# Mutating a minibinder against an MgtE intracellular domain-containing protein

The target was a magnesium transporter MgtE intracellular domain-containing protein from the Parcubacteria group, possibly just one domain of it.

Target sequence: MSKQILADLIKEKLGIADLSVEEQEKILLRLEEQILRRATLDILESLPAGEKAELEAIISASDDETIVRFLREKLGVNLDEVMTKTANEHLADLTNSD

Starting minibinder: MTIEELRAKIREIERELSRSSDGEERYRLLMAYFDTLSELSDKLVPRQGVSVEDGLRLVKALARPYM

Backbone model:
């Protein structure tokens, strides 16, 4: 599914289709940020203290690609699963509490 | 605000969103919701033994394509 089709579905679910394009895009950008922040917390909560220490050392010494590769390859974090899970949780929080 | 207070504020905004049909009101509620979530995450990251700065660096790194 293309990013645009997914974005259009999210706009409908959030009830924001009537807002200006600029406002809609700001909401989607802020939602993406919150998905990433929640995923970050979930990853940190999942790691033993020793692995957190290794991760912090890598963060201070490395570029973004190296950090992501470390999470995936050395720490065994399933990034696709975490991102999908956190996106679904946020959408549920915003739409299903009715 | 404490973590407990922030969680309560998040739940209240979610309830207000469930009642709202006005787009301008929804925009304001969503902005407040995102601001409150950001404040909460900034308080929760240090509880994991990680600085807020390092947590934000992880957020930035995860925004890149990782495949």
């Amino acid at each position: 599914m293309s990013k645009q089709i997914l974005a259009d579905l999210i706009k409908e679910k959030l009830g924001i289709a009537d807002l200006s394009v600029e406002e809609q895009e700001k909401i989607l950008l802020r939602l993406e940020e919150q998905i990433l922040r929640r995923a970050t917390l979930d990853i940190l909560e999942s790691l033993p203290a020793g692995e957190k220490a290794e991760l912090e050392a890598i963060i201070s010494a490395s570029d973004d690609e190296t950090i992501v590769r470390f999470l995936r390859e050395k720490l065994g974090v399933n990034l696709d699963e975490v991102m999908t899970k956190t996106a679904n949780e946020h959408l549920a929080d915003l739409t299903n509490s009715d | 605000m404490t973590i407990e207070e922030l969680r309560a504020k998040i739940r209240e905004i979610e309830r207000e969103l469930s009642r709202s049909s006005d787009g301008e009101e929804r925009y304001r509620l969503l902005m407040a919701y995102f601001d409150t979530l950001s404040e909460l995450s900034d308080k929760l990251v240090p509880r994991q033994g990680v600085s807020v700065e390092d947590g934000l660096r992880l957020v930035k790194a995860l925004a890149r394509p990782y495949m």

All structures and outcomes here were computed, and none has been tested in the lab.

## Design 1: F34M + L37I

F34M + L37I, both in the binder's second helix, was predicted to weaken binding greatly relative to the starting design. The ring of F34 had rested against target I27, R30, L31 and Q34. Methionine kept the last three but lost I27, while isoleucine at 37 touched target Q34 just as leucine had. Nearby, binder M31 also lost target I27, and binder S41 lost its hydrogen bond to target R37. Poorer coverage of a hydrophobic patch is a plausible cause, but this design could not separate the mutations, and neither was kept.

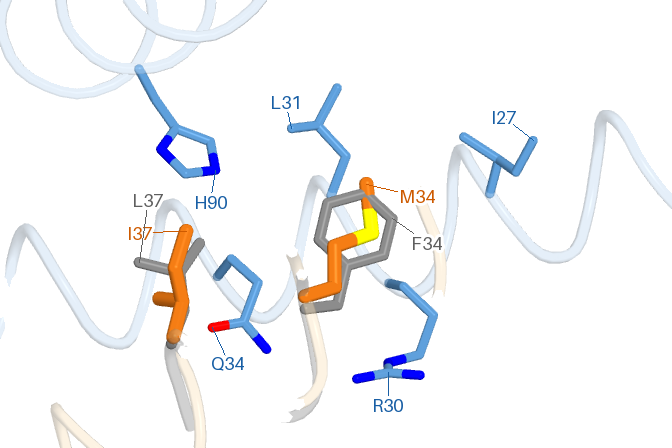
F34M + L37I near target I27, R30, L31 and Q34, with old side chains in gray, new ones in orange and target residues in blue. In every panel, a dashed line is a polar contact in that particular model; the text counts only contacts that most of the models share.

## Design 2: P65R

With P65R, in the binder's third helix, computed binding went up. The proline had made no consistent contact with the target, whereas the arginine lay against target V68. Arginine's long hydrocarbon stem can cover a nonpolar side chain, and removing proline restores a backbone NH and may ease strain in the helix. Either effect could have outweighed the new positive charge close to target R72. This became the best design so far.

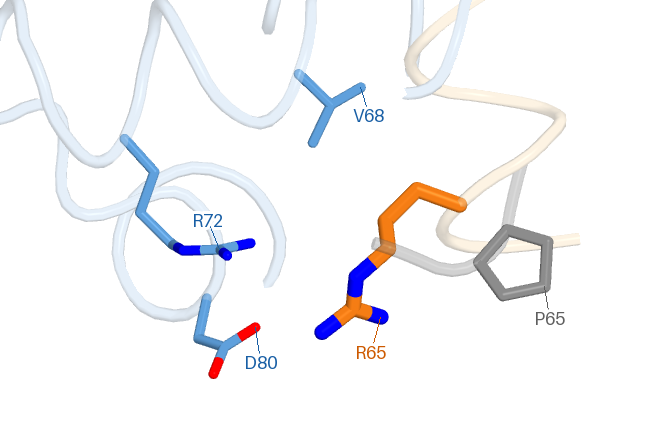
P65R with target V68, R72 and D80.

## Design 3: L37G

L37G, made on top of P65R, was predicted to be harmless. Binder L37 had leaned on target Q34, and glycine hardly reached it. Since removing the whole side chain made little difference, that contact probably contributed little. Without a gain, leucine stayed.

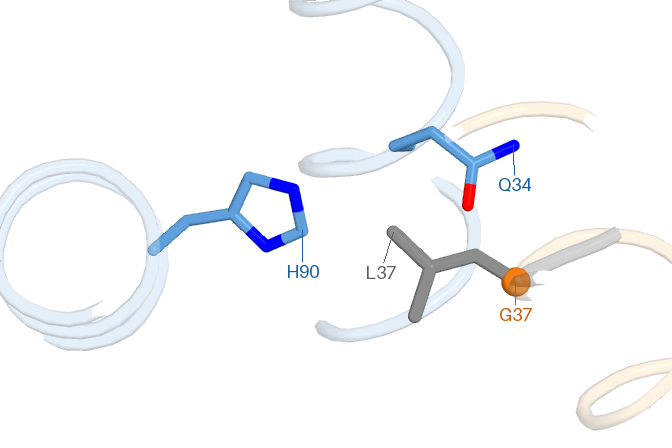
L37G with target Q34 and H90.

## Design 4: D54N + L58M

Computed binding held about level with D54N + L58M, both in the third helix. Binder D54 had sat near the like charge of target E56, and the neutral asparagine hydrogen-bonded to target E56 and S60. Methionine at 58 kept leucine's contacts with target T40, L55 and I59, lost L44, and reached I43 and L71. Elsewhere, binder R57 lost target I67, and binder Q48 lost a backbone hydrogen bond to target K52. Gains and losses may have cancelled, and the pair was set aside.

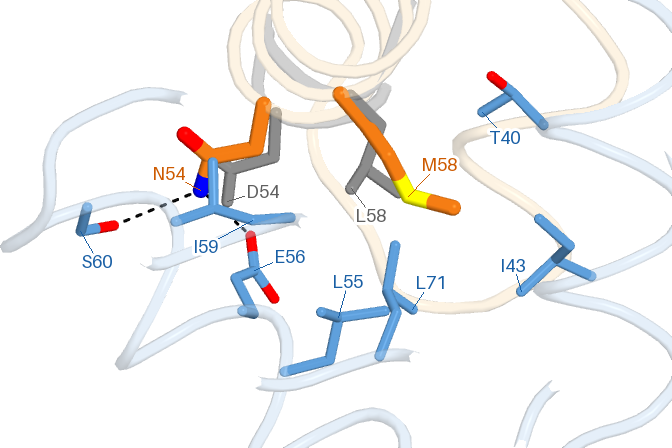
D54N + L58M with target T40, I43, L55, E56, I59, S60 and L71.

## Design 5: R57K + R64F

R57K + R64F was computed to be neutral. Binder R57 had hydrogen-bonded to the backbone of target I59 and S62, lain against I59 and I67, and formed a salt bridge with D64. Lysine kept only the packing against I59. Phenylalanine at binder position 64 gave up another salt bridge to target D64 and rested against that residue and E65.

Binder K60, however, picked up a salt bridge to target D64. Several basic residues in this helix could reach the same carboxylate, which may have cushioned the losses. Both arginines were retained.

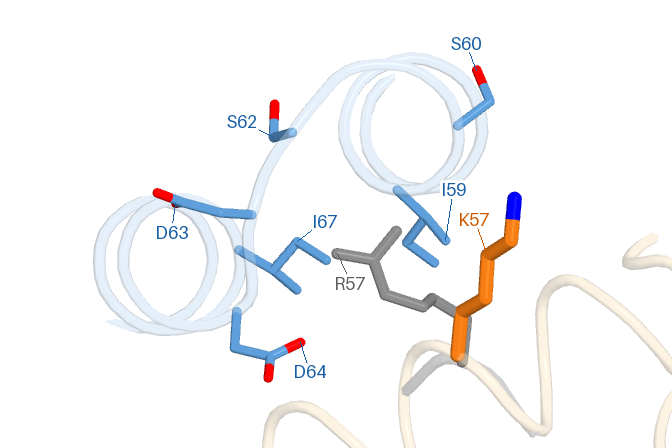
R57K with target I59, S60, S62, D63, D64 and I67.

## Design 6: L44D + M67Q

Computed binding went down sharply with L44D + M67Q. Binder L44, in the second helix, had met target L41. Aspartate still touched it, but this put a charge against a hydrophobic side chain, which is usually costly. At the binder's C-terminus, both methionine and glutamine only grazed target K3 and E32. Binder V59 also lost target L36, and binder L62 lost target L79. The aspartate is the likelier culprit on chemical grounds, though it was never tested alone. Both mutations were dropped.

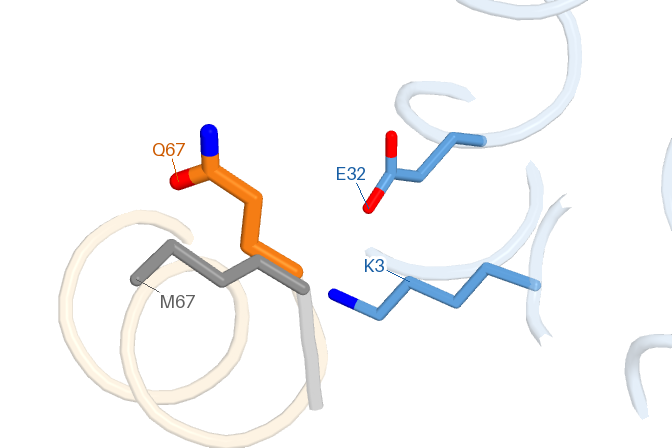
M67Q with target K3 and E32.

## Design 7: S51E + A61G

S51E + A61G was computed to be strongly unfavorable. Binder S51, in the loop before the third helix, had made a backbone hydrogen bond with target E56. Glutamate lost that bond and added a negative charge near an acidic residue. Binder A61 had fitted against target D64 and I67, whereas glycine scarcely touched D64 and lost I67, as did binder R57. Glycine also tends to loosen a helix. Either mutation could have done the damage, and neither was carried forward.

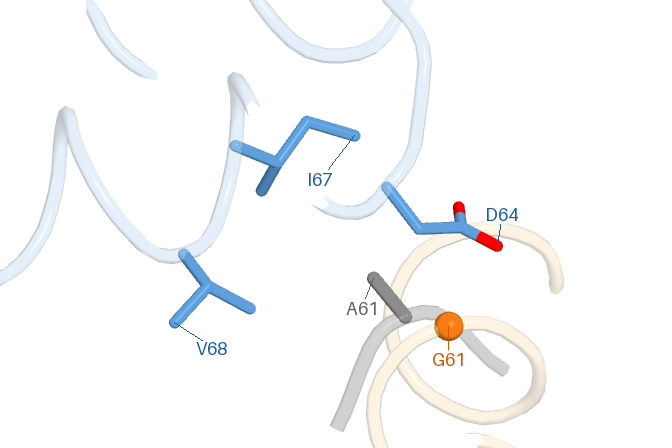
A61G with target D64, I67 and V68.

## Design 8: L37I

L37I on its own was predicted to weaken binding. Isoleucine still contacted target Q34, but the hydrogen bond from binder S41 to target R37 disappeared, as in design 1. Because glycine had been tolerated here, neither lost bulk nor lower helix propensity is a convincing explanation. Isoleucine branches right next to the backbone, and that shape may have nudged the helices out of their preferred fit. Leucine stayed.

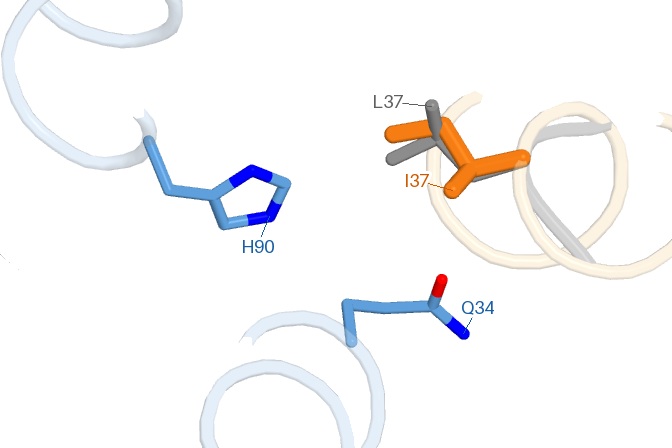
L37I with target Q34 and H90.

## Design 9: F34L

F34L was predicted to be harmful. Leucine kept contact with target R30, L31 and Q34, but lost I27 and the backbone hydrogen bond to Q34. As in design 1, binder M31 came away from target I27, and binder S41 lost its hydrogen bond to target R37. New packing elsewhere, including binder L30 against target L14, did not compensate. Neither leucine nor methionine reached I27, which suggests that this patch needs the breadth of an aromatic ring. F34 was retained.

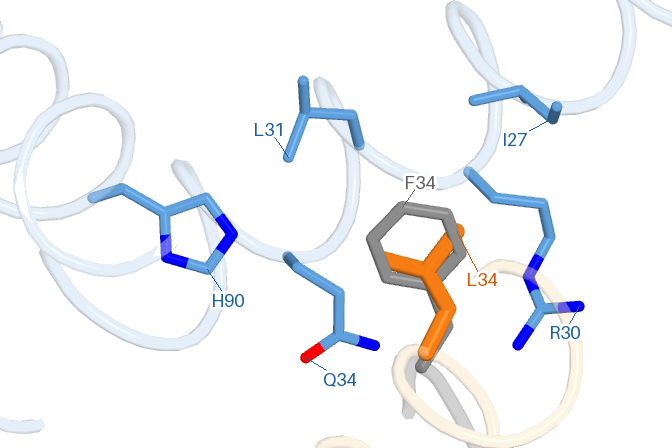
F34L with target I27, R30, L31, Q34 and H90.

## Design 10: K60R

K60R left computed binding essentially unchanged. In the best design so far, binder K60 only brushed target D64, and arginine formed a salt bridge with it. That carboxylate was already paired with binder R57 and R64, so another partner may have added little. Binder L62 also lost its contact with target L79. The mutation was not adopted.

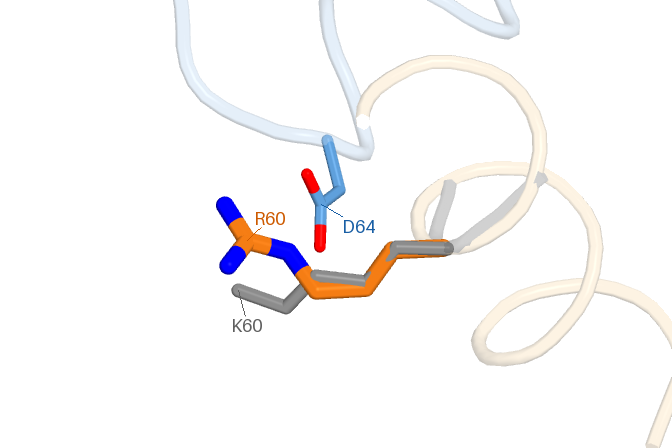
K60R with target D64.

## Design 11: M31Q

M31Q, in the second helix, was computed to be neither favorable nor unfavorable. Methionine had lain across target K26 and I27. Glutamine kept I27, lost K26 and hydrogen-bonded to target R30. This spot borders both nonpolar and charged residues, so a polar side chain of similar length could apparently trade packing for a hydrogen bond. Methionine remained.

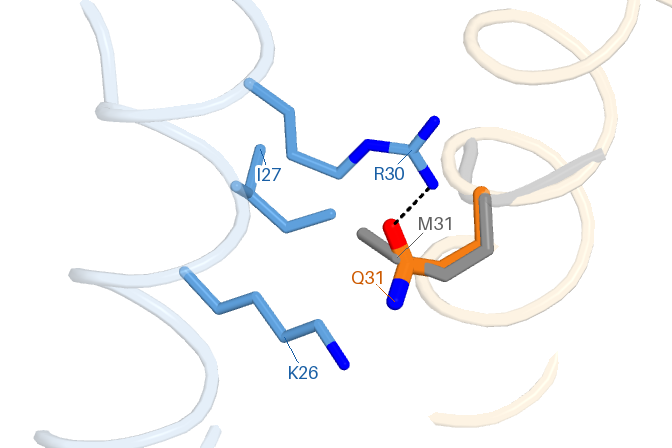
M31Q with target K26, I27 and R30.

## Design 12: E24R

Computed binding barely moved with E24R. Binder E24, in the second helix, had been close to the like charge of target E23, and arginine turned that pairing into a salt bridge. Water screens exposed charges well, which may explain why a seemingly obvious fix at the end of the interface earned nothing. It was not kept.

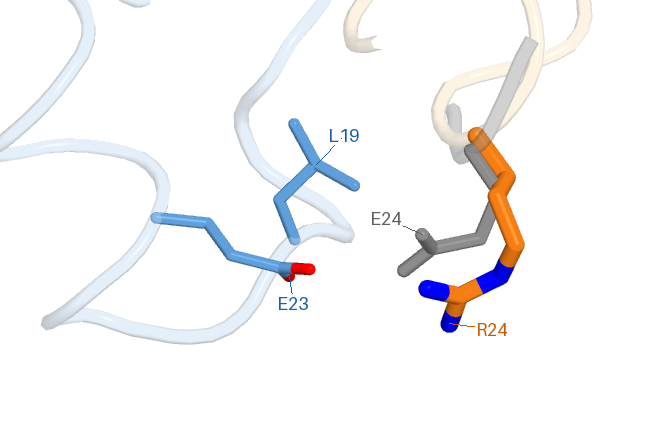
E24R with target L19 and E23.

## Design 13: L56H + A63G

L56H + A63G, both in the third helix, was predicted to strengthen binding. Before and after, binder position 56 made only glancing contact with target R37, and position 63 with target L36. The one new contact was between binder V50 and target K52, so the contacts do not really explain the gain. A small shift in how the helix sat is possible, but neither mutation can be credited individually. Both joined P65R in the new best design so far.

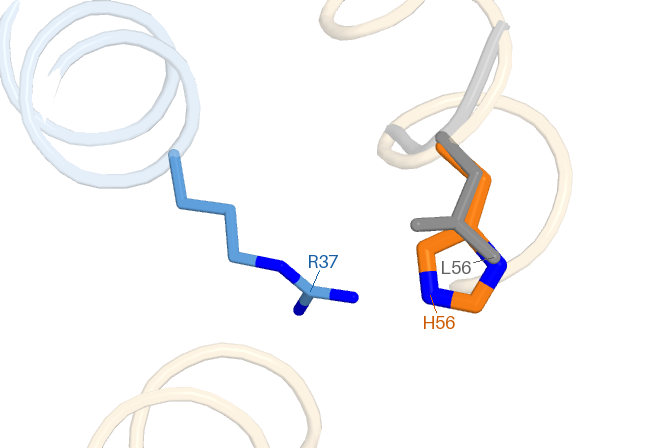
L56H with target R37.

## Design 14: D54N

D54N, added to this new background, was predicted to be harmless. Asparagine replaced the like-charge pairing with target E56 by a hydrogen bond and stayed against target I59, though it no longer packed against E56. Far away, binder S18 gained a hydrogen bond to target D98. The repulsion at position 54 had probably been mild, and aspartate stayed.

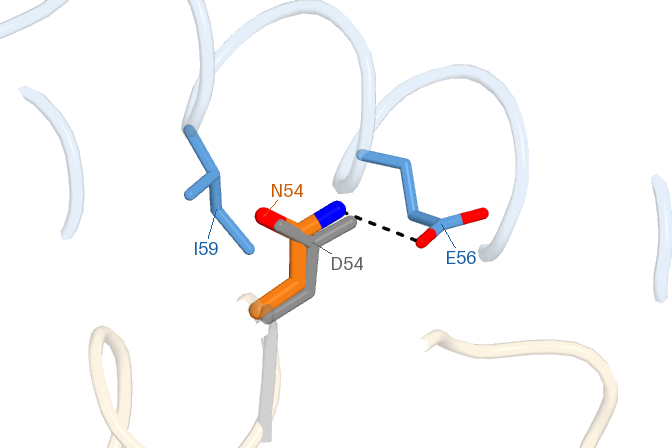
D54N with target E56 and I59.

## Design 15: D54N + L58M

Repeating D54N + L58M on the newer background again produced no real change in computed binding. Binder N54 hydrogen-bonded to target E56. This time M58 kept all of leucine's partners, target T40, L44, L55 and I59, and added I43 and L71, while binder R57 again lost target I67. With D54N neutral by itself, methionine appeared to be about as good as leucine in this pocket despite its longer reach. The pair was not taken forward.

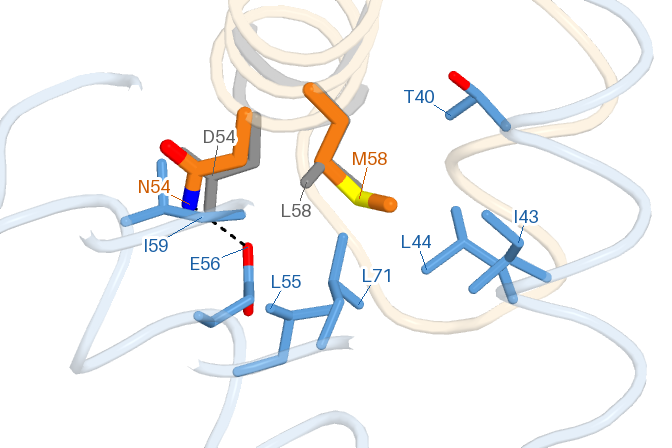
D54N + L58M with target T40, I43, L44, L55, E56, I59 and L71.

## Design 16: K60R

K60R was computed to be neutral on this background too. Here the arginine formed no salt bridge and, like the lysine, hardly touched target D64. The outcome was the same with or without the bridge, suggesting that it mattered little. Lysine was retained.

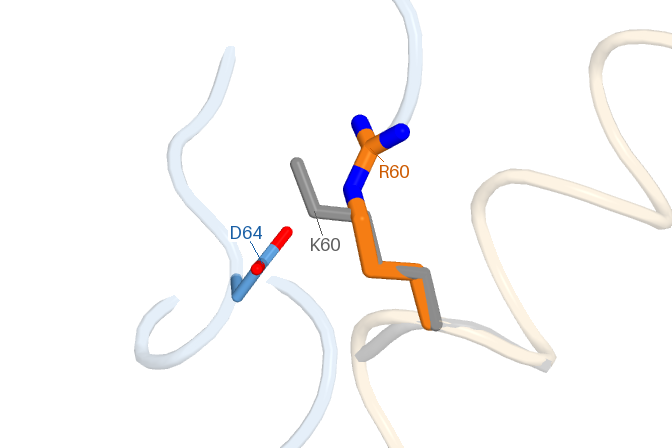
K60R with target D64.

## Design 17: H56D

With H56D, computed binding stayed about where it was. Aspartate might have been expected to pair with target R37, but it remained as marginal a contact as histidine, and binder V50 lost target K52. The gain in design 13 therefore seems to have required neither histidine specifically nor that V50 contact. H56 stayed in place.

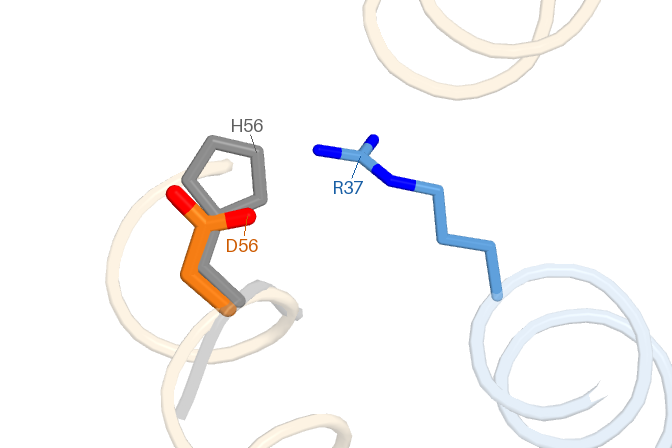
H56D with target R37.

## Design 18: M67L

Computed binding went down with M67L. In the best design so far, the binder's terminal methionine had settled against target E32 and L36. Leucine kept both contacts and added a backbone hydrogen bond to target K3, so the contacts do not account for the loss. Methionine's flexible, unbranched chain may simply have fitted better. The mutation was rejected.

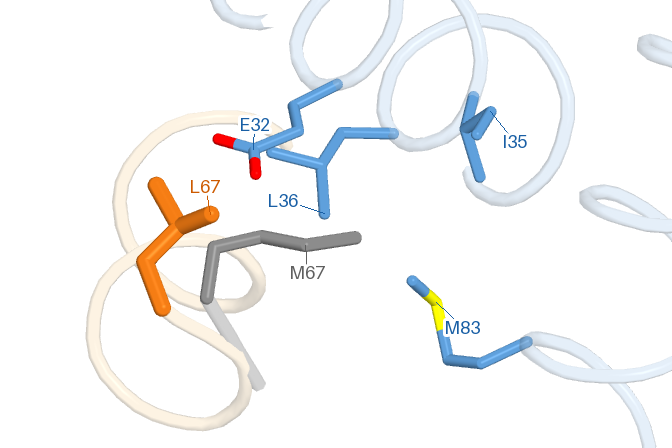
M67L with target E32, I35, L36 and M83.

## The best design and what the target wants

The best design overall was design 13, carrying L56H + A63G + P65R. It was predicted to bind better than the start, and its interface was modelled with confidence.

Final sequence: MTIEELRAKIREIERELSRSSDGEERYRLLMAYFDTLSELSDKLVPRQGVSVEDGHRLVKALGRRYM

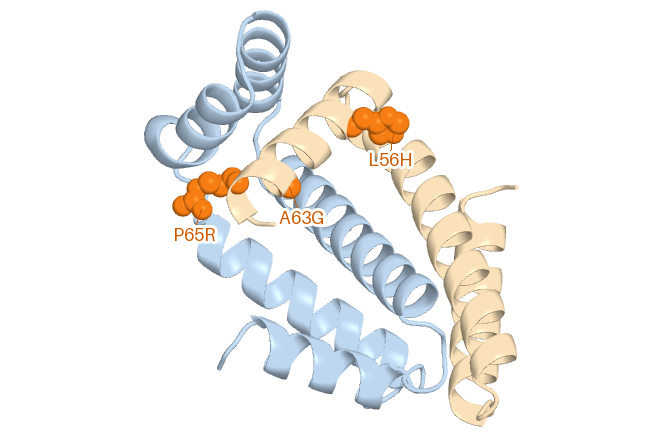
The final complex, with the target in pale blue, the binder in pale orange and the side chains that differ from the start as orange spheres.

The predictions favor a binder whose second and third helices cover the target's hydrophobic surfaces. In the second helix, they favor an aromatic ring at 34 spanning target I27, R30, L31 and Q34, and probably a nonpolar residue at 44 against target L41. In the third, position 58 can be leucine or methionine in the pocket around target T40, L55 and I59. Position 61 probably needs alanine's methyl group against target I67, and 65 does better as arginine, lying against target V68, than as proline. The terminal residue is better as methionine than as leucine. H56 with G63 is favored as a pair, for unclear reasons.

Binder Y27, V59 and Y66 also packed against the target, while D35 and D42 paired with target R30 and R37. None was mutated, so their importance is inferred from contacts alone.

The predictions argue against leucine at 34, isoleucine at 37, and the pairs F34M + L37I, L44D + M67Q and S51E + A61G. Binder positions 24, 31, 54 and 60 were tolerant, but new salt bridges or hydrogen bonds there brought no computed gain. Preserving the shape of the hydrophobic core appears to matter more than perfecting the charges around it.